# Editing a minibinder against tRNA-specific adenosine deaminase

## The starting design

The starting design was a 65-residue minibinder, modelled with its first helix lying along the C-terminal helix of its target, tRNA-specific adenosine deaminase. All structures and binding outcomes here came from computation rather than experiment.

Target sequence: MSDDIAFMQQALELAREAASLGEVPVGAVAVLDGNVVGTGYNRRECDRNPFAHAEMLALAAAAKARDAWRLSGVTLYVTLEPCAMCAGALVQSRVTRLVFGTMDPKAGAVGSLYNLVEEPRHNHRLQVTSGILAEDSRQLLKTFFERLRAKRREN

Starting binder: MTKEEENELFDQLVDAMIEMLDNPDLAARFHYDEKGVYDTETGEYYPTADFSDEDLRDVLRFFYQ

On binder helix 1, F10, V14, M17, I18 and L21 formed a nonpolar face against the target stretch from R138 to R152. Binder D11, D15 and D22 made salt bridges to target R153, R149 and K142, respectively. Helix 2 reached target R152 and E45, and the binder's tail met target R44.

Each candidate was made from, and compared with, the best design so far, called the parent.

## E6N

Binder E6, in helix 1, made a backbone hydrogen bond with target R152. According to the model, E6N likely diminished binding, and it was dropped. The variant could not be placed reliably, but removing a negative charge beside an arginine-rich surface may have cost attraction.

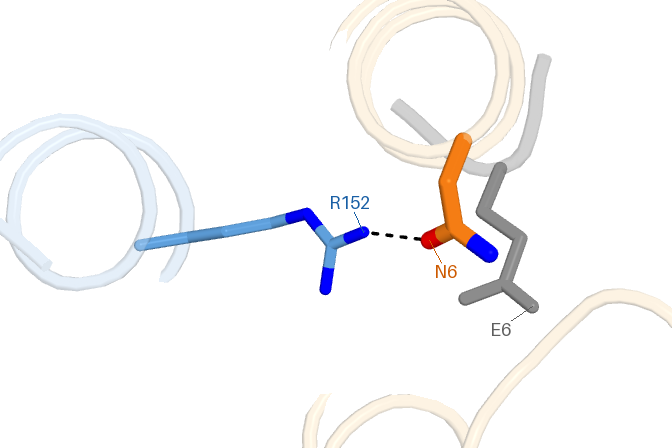
E6N near target R152, with the old side chain gray, the new one orange and the target residue blue. Dashes in these pictures mark polar contacts in a single prediction; the text follows the consensus of the predictions, so the two can differ.

## D53W and L56I

In binder helix 2, D53 formed a salt bridge with target R152, which L56 only grazed. Against the target, this form was predicted to perform worse than the parent. Its placement was uncertain, and although the lost charge pair was a plausible cause, neither edit was tested alone.

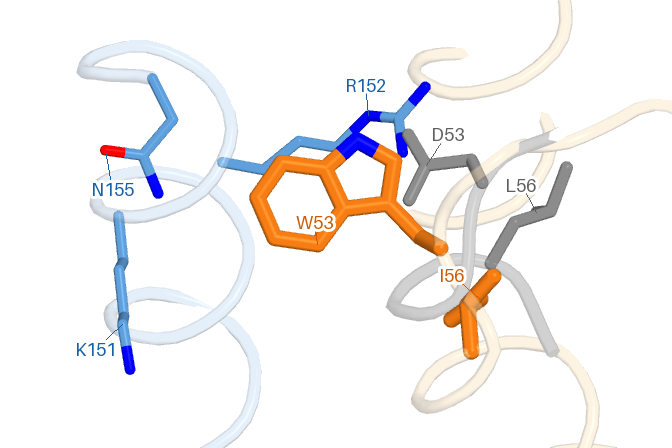
D53W and L56I, overlaid on the parent's pose, with target K151, R152 and N155.

## D11W and H31W

Binder D11 paired with target R153 and made a backbone hydrogen bond with R149, while binder H31, in strand 1, brushed target K106. The predicted effect on binding was a large reduction. No dependable pose emerged. Tryptophan could not replace the aspartate's charge, though added bulk at either site may also have mattered.

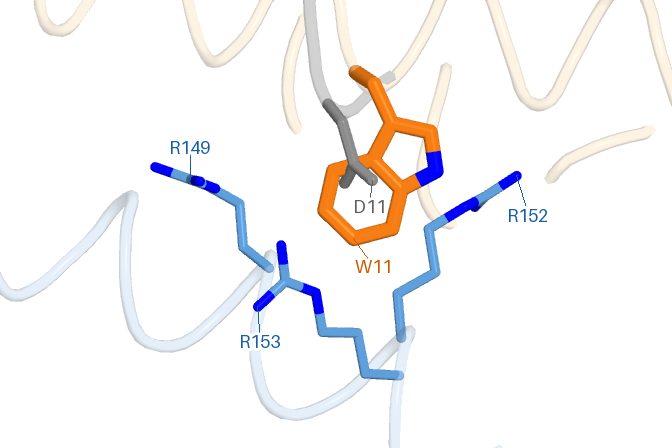
D11W with target R149, R152 and R153.

## D22E

Binder D22 lay against target K142 and formed a salt bridge with it. The D22E variant was modelled as associating less readily than the parent. Its geometry remained unresolved. Since glutamate kept the charge and added only a methylene, side-chain length seemed to matter here.

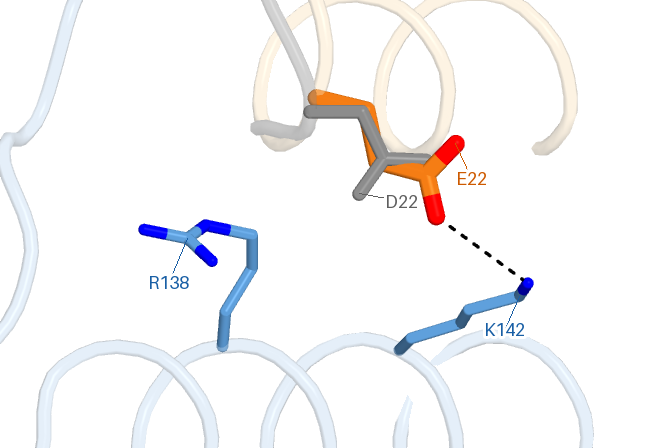
D22E with target R138 and K142.

## F10L and L21D

Binder F10 rested against target L148, R149 and R152, and binder L21 against target R138 and L141. Together, the edits sharply reduced predicted affinity. The model gave no trustworthy arrangement. Either shrinking the aromatic side chain or putting a charge beside a target leucine could have spoiled the nonpolar face.

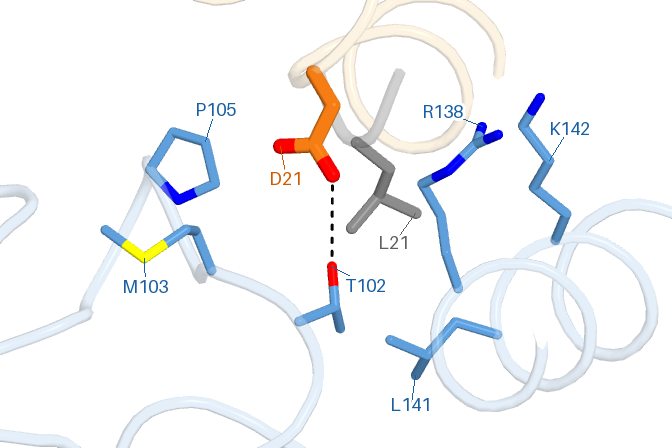
L21D with target residues including P105, R138, L141 and K142.

## N7W and F30R

Binder N7 hydrogen-bonded to target R152, and binder F30, in strand 1, lightly touched target K106. The edits were expected to weaken the complex. New contacts could not be assigned with confidence. An arginine near the target lysine may have been repelled, but its effect could not be separated from the tryptophan's.

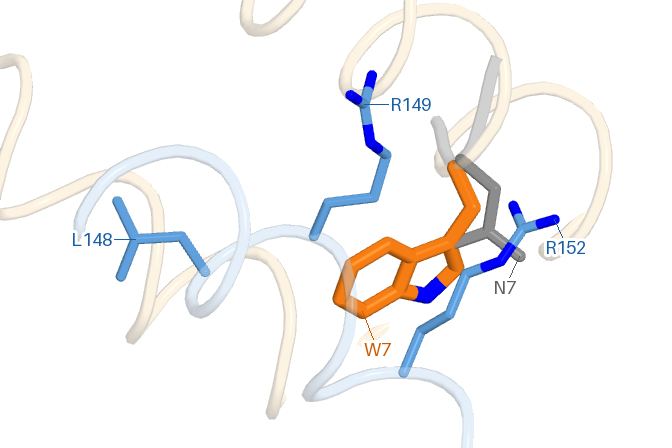
N7W with target L148, R149 and R152.

## F10Q and P24L

Binder F10 sat among target L148, R149 and R152, while P24, in a binder loop, skimmed target M103 and P105. The model indicated that this pair likely diminished binding greatly. It yielded no secure pose. Both candidates lacking F10 had fared much worse, suggesting that the ring mattered, although each carried another edit.

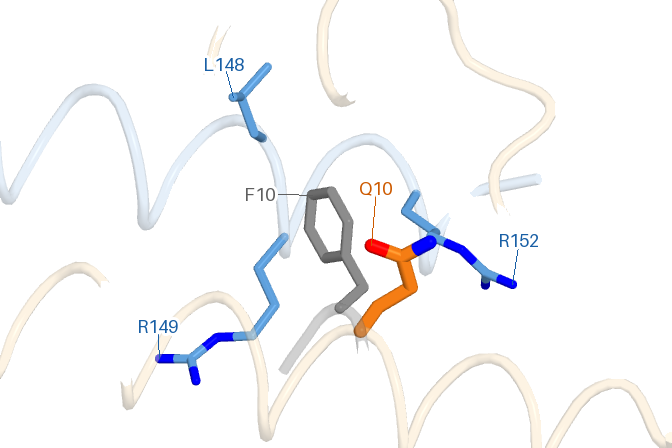
F10Q with target L148, R149 and R152.

## D22I

This edit replaced binder D22, the salt-bridge partner of target K142, with a branched nonpolar residue. The D22I form performed worse than the parent in the prediction, so the starting design stayed. No reliable contacts were available. Taken with D22E, the result suggested that the site favored a side chain both short and acidic.

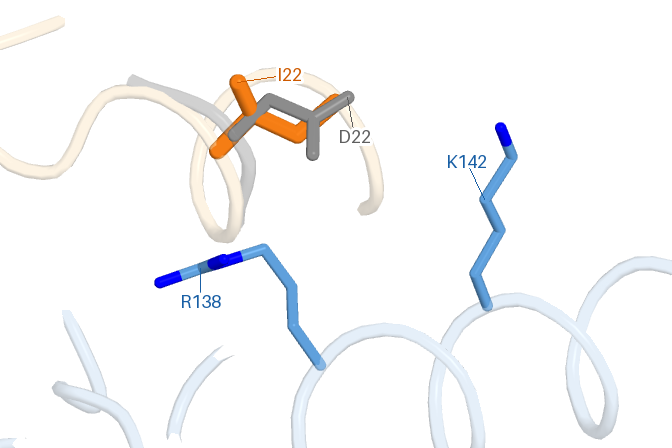
D22I with target R138 and K142.

## D55L and Q65F

Binder D55, in helix 2, scarcely reached target R152, and the binder's terminal Q65 hydrogen-bonded to target R44. Judged against the parent, the computed effect on binding was a large improvement, and this candidate became the parent.

L55 leaned on target R152, while F65 settled among target V24, L80, K106, L141 and F145. Binder D58 replaced D53 as the salt-bridge partner of target R152, and binder R61 traded its bridge to target E45 for contact with F144. Filling a largely nonpolar pocket plausibly helped, as might leucine against the arginine's aliphatic stem, but neither edit could be credited alone.

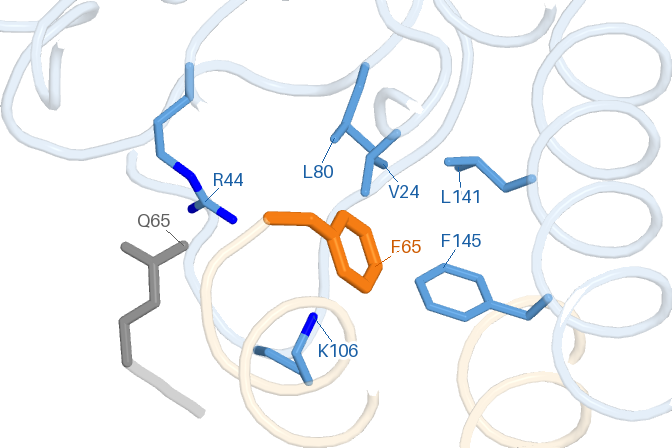
Q65F, with the old binder overlaid on the new pose, among target V24, R44, L80, K106, L141 and F145.

## N7W and Y64D

Binder N7 hydrogen-bonded to target R152 and touched R153, while Y64, in the binder's tail, made a backbone hydrogen bond with target R44. The variant was predicted to associate less readily than the parent and was set aside. W7 bonded to the backbone of target R152 but lost contact with R153, and D64 kept the bond to target R44. These modest shifts did not clearly explain the decline.

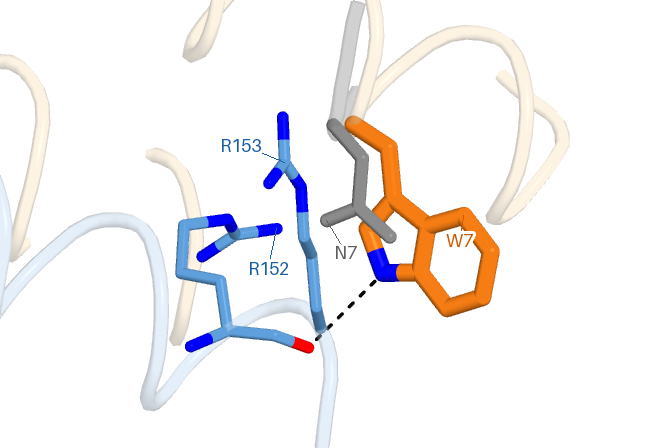
N7W with target R152 and R153.

## F62L

Binder F62, in helix 2, made only marginal contact with target K106 and F145 in this parent. In the modelled complex, F62L was an affinity-enhancing edit, and it was carried forward. L62 nestled against target F145, and binder D22 gained a salt bridge to target R138 and close contact with K142. The smaller leucine probably fitted against the target's ring more easily.

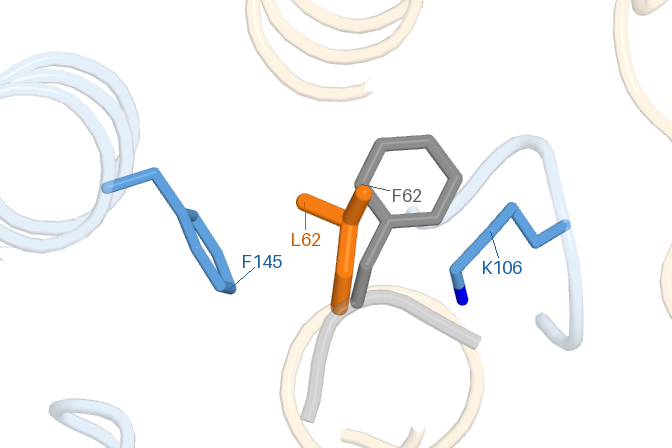
F62L with target K106 and F145.

## D58V and Y64E

Binder D58 touched target L148 and paired with R152, and binder Y64 had its backbone hydrogen bond with target R44. The edits were expected to leave the strength of the complex about unchanged, and the parent stayed. V58 kept the contact with target L148 but lost the salt bridge, while E64 retained the backbone bond. A restored bridge from binder R61 to target E45 may have offset the loss.

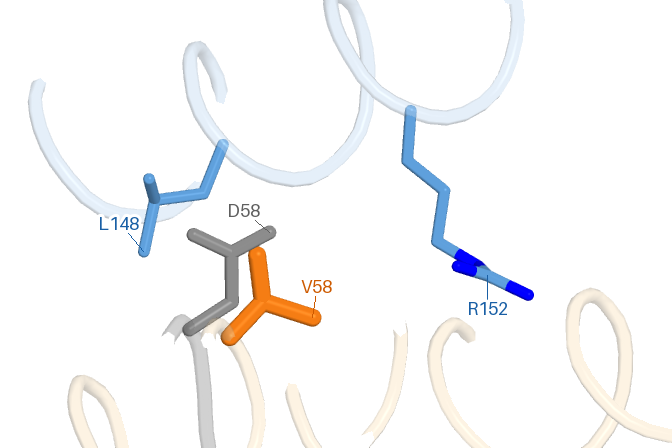
D58V with target L148 and R152.

## P24Y

Binder P24 lay just within reach of target M103 and P105. From the model, P24Y likely had little effect on binding, and it was not kept. Y24 pressed against both residues and hydrogen-bonded to target S112. Elsewhere, however, binder D22 lost its bridge to target R138 and binder Y64 its bond to target R44, so gains and losses may have cancelled.

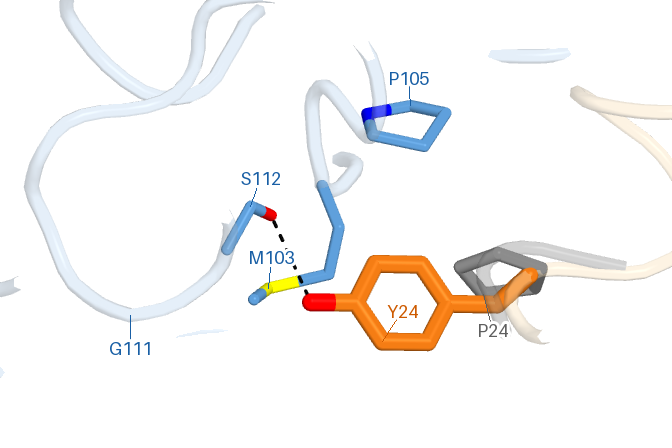
P24Y with target M103, P105, G111 and S112.

## I18D and F65H

Binder I18 contacted target K142 and E146, and binder F65 occupied the pocket lined by target V24, L80, K106, L141 and F145. This form was predicted to perform on a par with the parent, which was retained. D18 still touched target K142, while H65 met target V24, V26 and L80 and made a backbone hydrogen bond with H53. Phenylalanine thus seemed replaceable at position 65, though the edits might have masked each other.

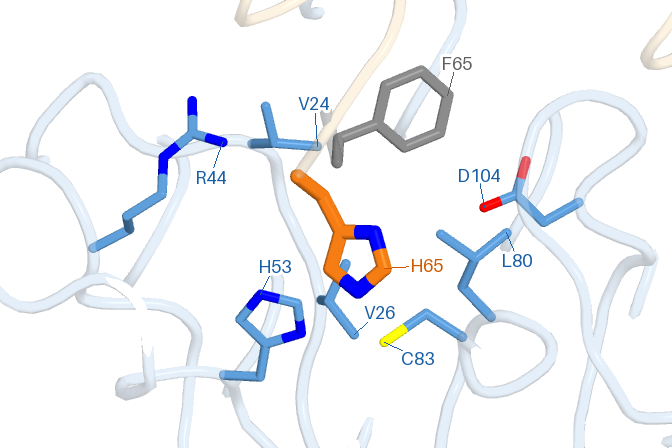
F65H with target residues including V24, V26, H53 and L80.

## N7Y

Binder N7 held a hydrogen bond to target R152 and lay against R153. The computed effect of N7Y on binding was roughly neutral, and the parent stayed. Y7 kept the contact with target R153 but not the hydrogen bond, suggesting that this bond contributed little.

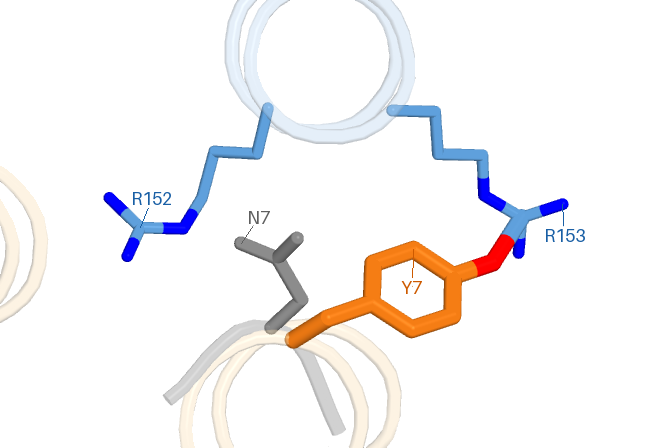
N7Y with target R152 and R153.

## L60D and F65L

Binder L60, in helix 2, only grazed target R44, while binder F65 sat among target V24, L80, K106, L141 and F145. The variant was modelled as associating more readily than the parent, and both edits were kept.

D60 made a backbone hydrogen bond with target R44, and L65 lay against target A107. Binder Y64 gave up its bond to target R44 and gained contact with V24, while binder L21 reached target F145. An acid near the arginine and a rearranged tail may have outweighed the lost pocket contacts, but the contributions were not isolated.

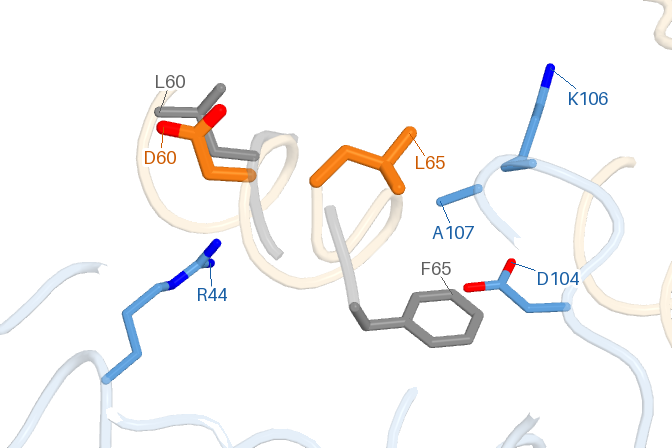
F65L and L60D, with the old binder overlaid on the new pose, beside target R44, D104, K106 and A107.

## The resulting design

The best design carried D55L, L60D, F62L and Q65L, with position 65 having passed through phenylalanine. It was predicted to bind far better than the start, and its interface was modelled with confidence.

Final binder: MTKEEENELFDQLVDAMIEMLDNPDLAARFHYDEKGVYDTETGEYYPTADFSDELLRDVDRLFYL

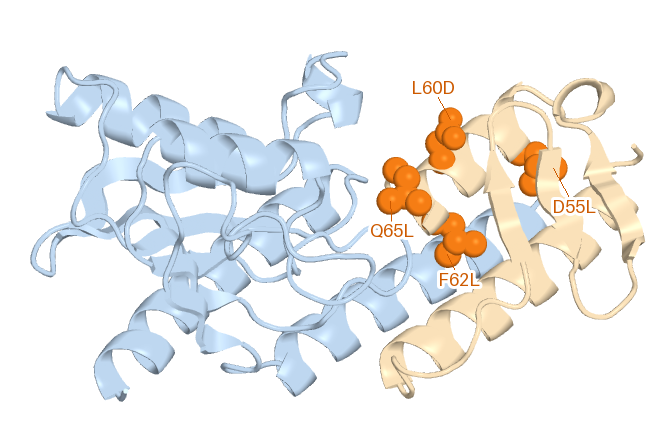
The whole final complex, with the target pale blue, the binder pale orange and side chains that differ from the start as orange spheres.

## What this target wanted from a binder

The predictions favored keeping helix 1 intact. Its nonpolar F10, V14, M17, I18 and L21 covered target L141, F145, L148 and neighboring side chains, while acidic E4, E6, D11, D15 and D22 paired with the target's surrounding arginines and lysine. Single edits supported glutamate over asparagine at binder position 6, and aspartate over glutamate or isoleucine at 22.

On helix 2, the predictions favored leucine at 62 against target F145, the only gain traced to a single edit. The best design also placed L55 and D58 against target R152, and D60 near target R44. In the tail, Y64 contacted target V24, N42 and H53, and nonpolar residues at 65 featured in improved candidates, although histidine was tolerated alongside I18D.

Tyrosine at binder position 7 or 24 brought no predicted advantage, and every candidate that introduced tryptophan fared worse. The largest predicted losses came from paired edits that removed the ring at 10, the acid at 11 or the leucine at 21. Although individual blame remained uncertain, the predictions favored leaving those positions alone.